Engineer: The target is a UBC core domain-containing protein from a Neisseriaceae bacterium: MYLTLNRLESEINGYVLIECPPCRRMVNIDGKNYYLSFPKMLFRINYIISKSKKFTYDFSRNFFYDGEFIYNVPLYNINISGLVCLGNKNILSAESVEDLITKYLNTYWKCEFSSEDDYCVSWDSYSGLDMKSFKKWQEKTRADSNWIPSASDLVKSNYSSIFFKKTIR

The starting design is a 78-residue minibinder: MVEASLGNKPFSVADVERSEDGEHFPIIDDPAFQRRLRAAQLGGPDSPDSTFLTDEPLRVRVQVPRELYDALARALAR

Co-folded model of the target and the binder:
């Protein structure tokens, strides 16, 4: 989004909704790389537009999605409400919303997901019976090229999918 | 004059849908942006085994700030 400065008298808040199709990728967790299968991922990114026309990241939430329900993400930097910790050094801003979104996704995946983060909840609280470890998650990923986590592997979020119904309309 | 853009692409009031919370969302439909998003989600060339499991695009919707929506609506209603 691109705005003319003459119309901004105060900071303006907005958000972005991103729906990512299922994918497989490497993720660094506690300094170790895992090859993991991901179902659909939903991101809600809140941003601020300043008088200087910069789009600045405020906060974001991330969930897994199966078309009906949203689920907790069993990664360390994401808490029970889906709130994402990008780290203290990651102040994100850009001249356009597209650039902000791109920077966000790069930063999200470059974060080392650390079990020592006070803001993140362990996967033990969010994993289904068969995904209590990242090693087991990787084993299931490698055993079947079409497998993705499903309701039997995941814990439903306390958040309603209503936050993301707009991306479906 | 009031003008709203989504990145490098302007949009009109007709392209903005009313949301459930009374705000409108433009849809981003830029192939170059889609390529950048796909690379960001998969981790680029450092992850050669990374892939999407379907051909479905990433869907991106941006909430238009109320101040911009109101200004656009007034300008177009003339």
């Amino acid at each position: 989004m691109y705005l003319t400065l003459n119309r901004l008298e105060s900071e303006i808040n907005g958000y972005v909704l991103i729906e990512c199709p299922p994918c497989r990728r490497m993720v660094n967790i506690d300094g170790k790389n895992y090859y993991l299968s991901f179902p659909k991922m939903l991101f809600r990114i809140n941003y601020i537009i300043s008088k200087s026309k910069k789009f600045t990241y405020d906060f974001s939430r991330n969930f897994f999605y199966d078309g009906e329900f949203i689920y907790n993400v069993p990664l360390y930097n994401i808490n029970i409400s889906g709130l994402v910790c990008l780290g203290n050094k990651n102040i994100l801003s850009a001249e356009s919303v597209e650039d902000l979104i791109t920077k966000y996704l790069n930063t999200y995946w470059k974060c080392e997901f650390s079990s020592e983060d006070d803001y993140c909840v362990s996967w033990d609280s969010y994993s289904g019976l068969d995904m209590k470890s990242f090693k087991k998650w990787q084993e299931k990923t490698r055993a079947d090229s079409n497998w993705i986590p499903s309701a039997s592997d995941l814990v439903k979020s306390n958040y309603s999918s209503i936050f993301f119904k707009k991306t479906i309309r | 004059m009031v003008e709203a853009s989504l990145g490098n692409k302007p949009f009109s009031v007709a392209d903005v849908e009313r949301s459930e919370d009374g705000e409108h969302f433009p849809i981003i439909d830029d192939p170059a942006f889609q390529r950048r998003l796909r690379a960001a989600q998969l981790g680029g060339p450092d992850s050669p085994d990374s892939t999407f499991l379907t051909d479905e695009p990433l869907r991106v919707r941006v909430q238009v700030p109320r101040e911009l929506y109101d200004a656009l609506a007034r300008a177009l209603a003339r």

How does it sit?

Analyst: All structures and outcomes here come from comparing computed predictions, with nothing measured. The binder's fourth strand and the following loop pair with the target's backbone from Tyr15 to Glu19. Binder Thr51 and Leu53, in the preceding loop, hydrogen-bond to target Arg24 and Pro22, while the binder's first helix rests against target Ile101 and Leu105.

Engineer: Binder Leu68, in the second helix, contacts target Met1 and Leu3. Is L68I a favourable substitution?

Analyst: It is predicted to be neutral. Isoleucine meets target Leu5 instead, apparently trading one hydrophobic contact for another.

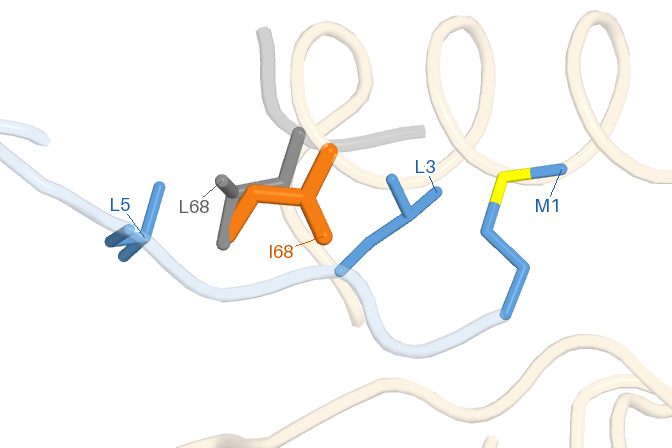
L68I, with the old side chain gray, the new one orange, and target Met1, Leu3 and Leu5 blue. In every panel, a dashed line is a polar contact in that particular model; the text goes by what most predictions agree on, which may be fewer bonds.

Engineer: In the same helix, Ala71 grazes target Arg7. Does binding go down after A71R?

Analyst: No, modelled binding stays level. The pose shifts, and arginine only brushes target Leu3, probably too lightly to matter.

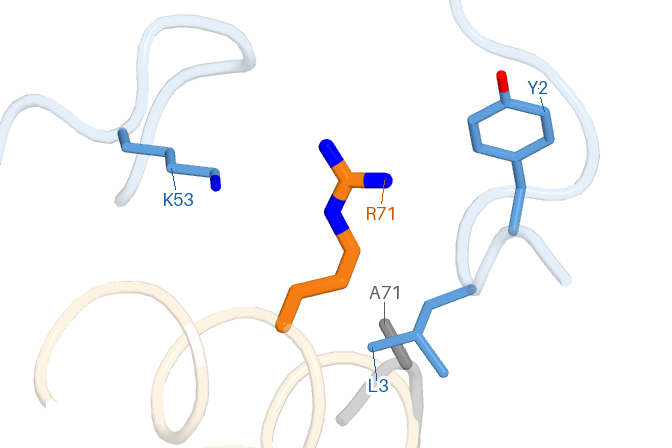
A71R near target Tyr2, Leu3 and Lys53, with the old binder overlaid on the new pose.

Engineer: Binder Glu20, in a loop, has no lasting target contact. Is E20I a poorer binder than the incumbent, our best design so far?

Analyst: No, it is predicted to be equivalent. Although the pose moves, isoleucine finds no steady partner either, which may explain why.

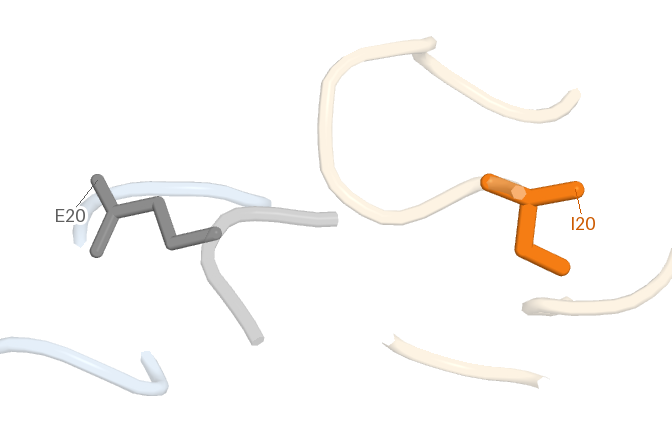
E20I in overlaid poses, with no target residue close enough to draw.

Engineer: Binder Ser5, in the first strand, lies against target Tyr2. Which describes S5E, stronger or weaker?

Analyst: Neither, in the prediction. Glutamate keeps that contact, reaches target Thr4 and pairs its backbone with target Leu3. The contacts don't explain why this brings no gain.

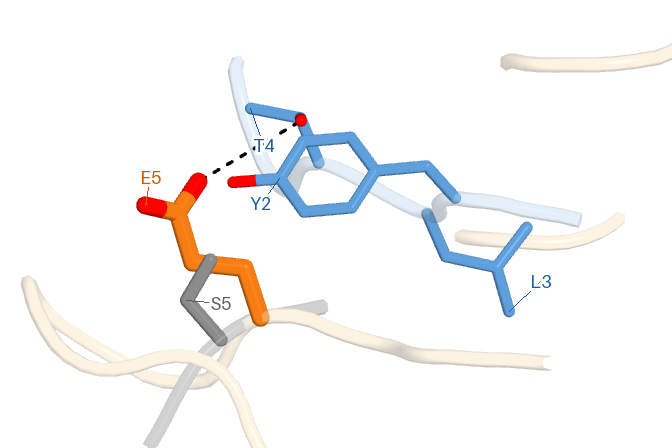
S5E beside target Tyr2, Leu3 and Thr4.

Engineer: Suppose L68A shortens the binder leucine that touches target Met1 and Leu3. What happens to binding?

Analyst: Little change is expected. Alanine contacts target Ile12 instead. With isoleucine also tolerated, leucine's particular contacts seem dispensable here.

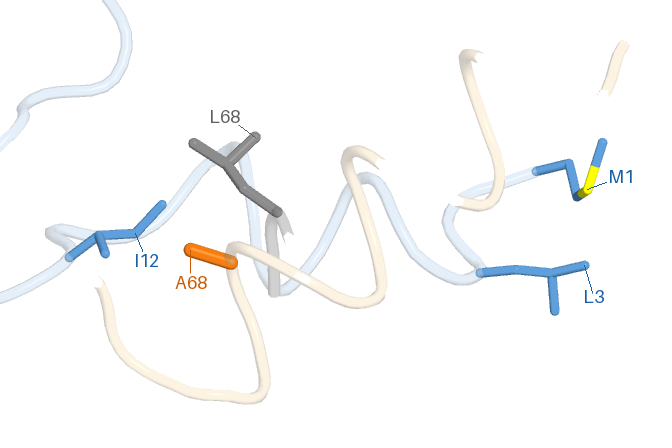
L68A with target Met1, Leu3 and Ile12.

Engineer: Binder Arg61, in the fourth strand, shares a backbone hydrogen bond with target Leu17. Would R61F bind weaker or stronger?

Analyst: Roughly equally, as modelled. The ring adds packing against target Leu17 and Ile168, but the retained backbone bond may be what counts.

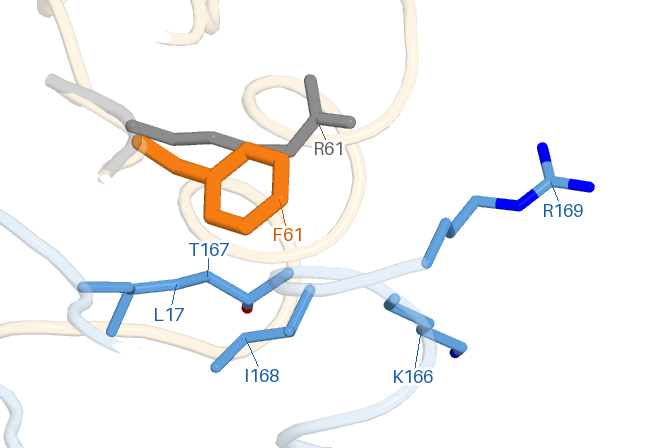
R61F among target Leu17, Lys166, Thr167, Ile168 and Arg169.

Engineer: Binder Glu3, in the first strand, skims target Tyr2, Leu3 and Thr4. Is E3M favourable?

Analyst: The prediction is neither favourable nor harmful. Methionine settles against target Tyr2, a reasonable partner for a nonpolar side chain, but seemingly adds little.

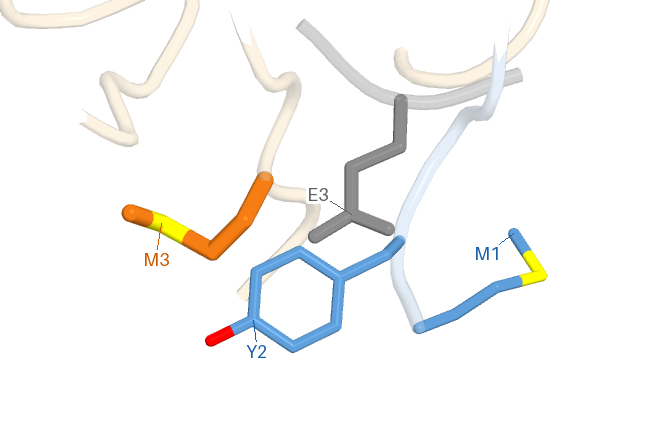
E3M in overlaid poses near target Met1 and Tyr2.

Engineer: Next along that strand, Ala4 just reaches target Tyr2. Does A4Y lower binding?

Analyst: No, computed binding holds level. Tyrosine makes no consistent target contact, so its ring presumably goes unused.

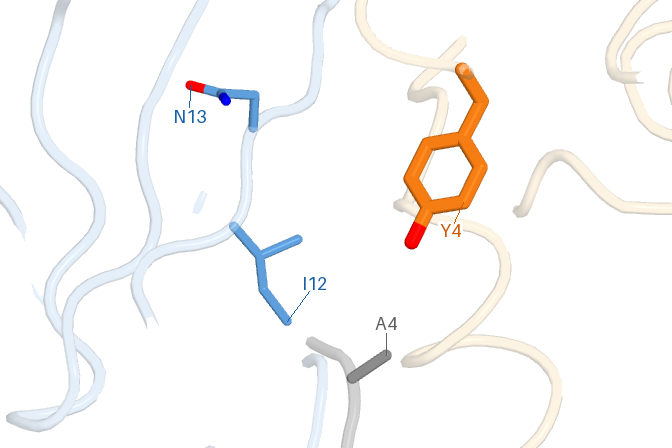
A4Y in overlaid poses near target Ile12 and Asn13.

Engineer: Binder Gln63, just past the fourth strand, rests on target Tyr15 and has backbone hydrogen bonds with it and target Tyr47. Is Q63Y a poorer binder?

Analyst: No, an equivalent one by prediction. Tyrosine keeps both interactions with target Tyr15, loses the other bond and adds contact with target Leu17, plausibly an even exchange.

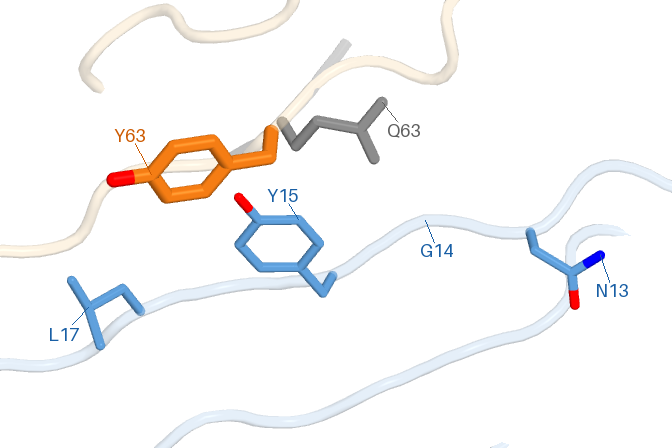
Q63Y beside target Asn13, Gly14, Tyr15 and Leu17.

Engineer: Binder loop residue Leu53 lies against target Pro22 and Arg24, bonding to the proline's backbone. Is L53N stronger or weaker than the incumbent?

Analyst: It is predicted to be weaker. Asparagine has no stable contact, and binder Asp49, Ser50 and Thr51 lose interactions with target Tyr35, Arg25 and Arg24, respectively. Leucine's nonpolar bulk probably anchors the loop in a way a polar amide cannot.

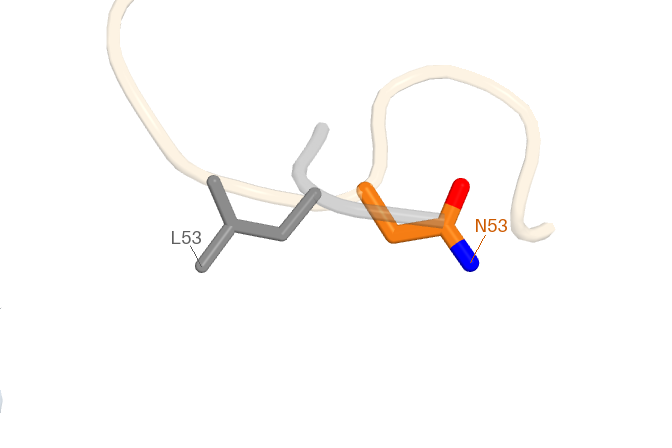
L53N in overlaid poses, with no target residue near enough to show.

Engineer: Further along the binder's loop, Leu58 contacts target Cys20 and Pro21. What would L58F do to binding?

Analyst: Very little, according to the model. Phenylalanine covers the same pair, suggesting that either hydrophobic side chain serves. The starting design remains the incumbent.

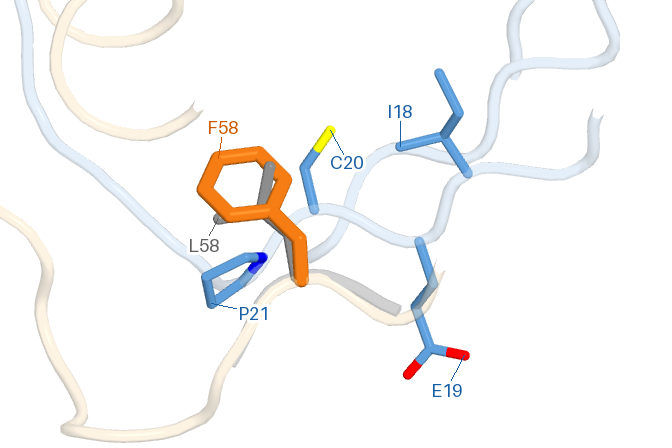
L58F with target Ile18, Glu19, Cys20 and Pro21.

Engineer: In that same loop, binder Phe52 sits against target Pro21 and Cys23. Would F52P bind weaker or stronger?

Analyst: Stronger, the prediction says, so it becomes the incumbent. Proline only grazes target Pro22 and Cys23. The pose shifts: binder Met1 and Glu3 gain backbone bonds to the target's first strand, while binder Gln41 leaves target Cys20 and Trp109. Proline restricts the backbone, so the benefit may come from loop shape more than local packing.

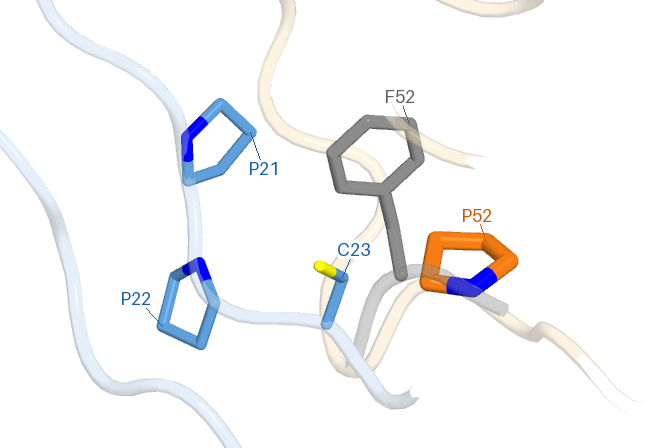
F52P beside target Pro21, Pro22 and Cys23.

Engineer: With F52P carried forward, binder Arg59 in the fourth strand touches target Glu19 and pairs with its backbone. Is R59V favourable?

Analyst: Yes, predicted binding improves, making this the incumbent. Valine keeps both interactions. Binder Leu37 and Val60 gain contact with target Ile101 and Ile18, though some other contacts go. Valine's branched side chain favours strand geometry, which may steady the pairing.

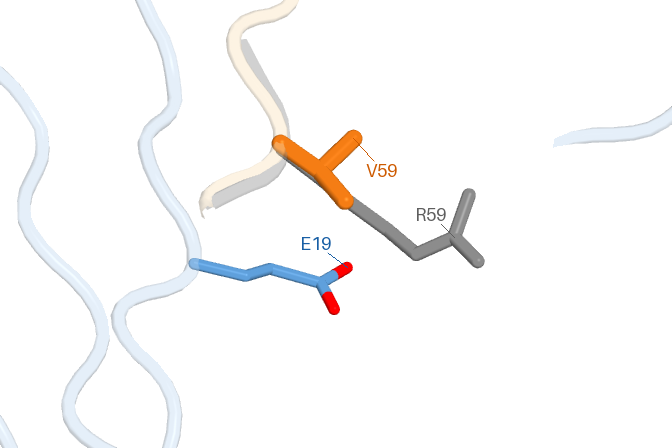
R59V opposite target Glu19.

Engineer: The incumbent now carries F52P and R59V. Its Val62, also in the fourth strand, contacts target Val16. Does binding drop with V62A?

Analyst: Yes, predicted binding falls sharply. Alanine scarcely reaches target Tyr15 and Val16, and binder Ser5, Leu6 and Asn8 lose contacts too. Removing two methyl groups likely leaves a gap and loosens the strand, so valine stays.

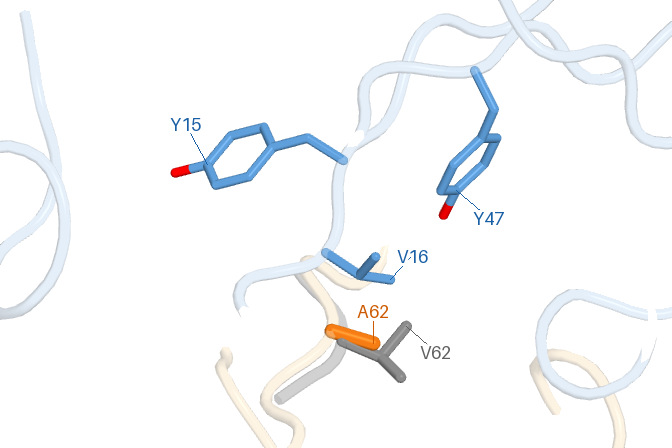
V62A with target Tyr15, Val16 and Tyr47.

Engineer: Binder Phe11, in a loop, nestles against target Val97 and Glu98. Is F11Y a poorer binder than the incumbent?

Analyst: Yes, far poorer in the prediction. Tyrosine holds no steady contact, the pose changes, and binder Ser5 and Leu6 lose interactions with target Tyr2, Thr4 and Ile49. The site may lack room or a hydrogen-bond partner for the added hydroxyl.

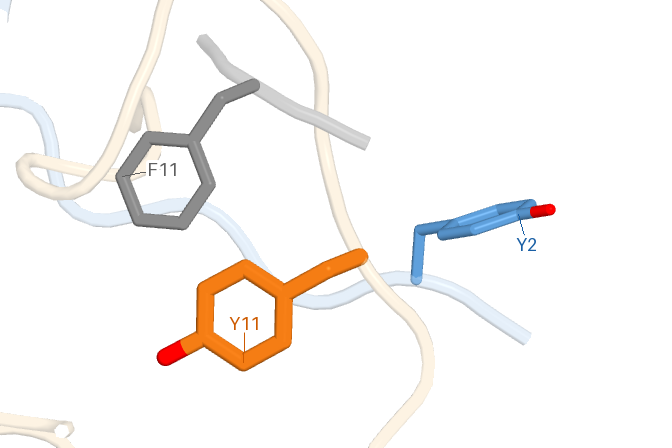
F11Y in overlaid poses near target Tyr2.

Engineer: Which design is best overall?

Analyst: The one carrying F52P and R59V, predicted to bind far better than the start, with a confidently modelled interface: MVEASLGNKPFSVADVERSEDGEHFPIIDDPAFQRRLRAAQLGGPDSPDSTPLTDEPLVVRVQVPRELYDALARALAR

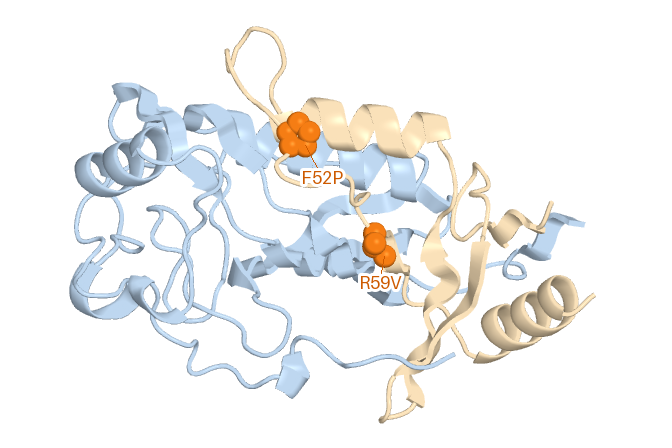
The final complex, with the target pale blue, the binder pale orange, and the F52P and R59V side chains as orange spheres.

Engineer: What does this target want from a binder?

Analyst: The predictions favour backbone pairing along target Tyr15 to Glu19, Pro22 to Arg24, and Met1 to Leu3, supported by well-fitted nonpolar side chains. On the binder, that means Val62 against target Val16, Leu53 against target Pro22 and Arg24, and Phe11 against target Val97 and Glu98. They also favour proline at binder position 52 and valine at 59, probably for the backbone shapes these encourage.

They argue against shrinking binder Val62 to alanine, turning Leu53 into polar asparagine, or adding a hydroxyl to Phe11. The substitutions at binder positions 3, 4, 5, 20, 58, 61, 63, 68 and 71 make little difference in the starting design, even where they add contacts, so extra contact alone is a poor guide to predicted binding.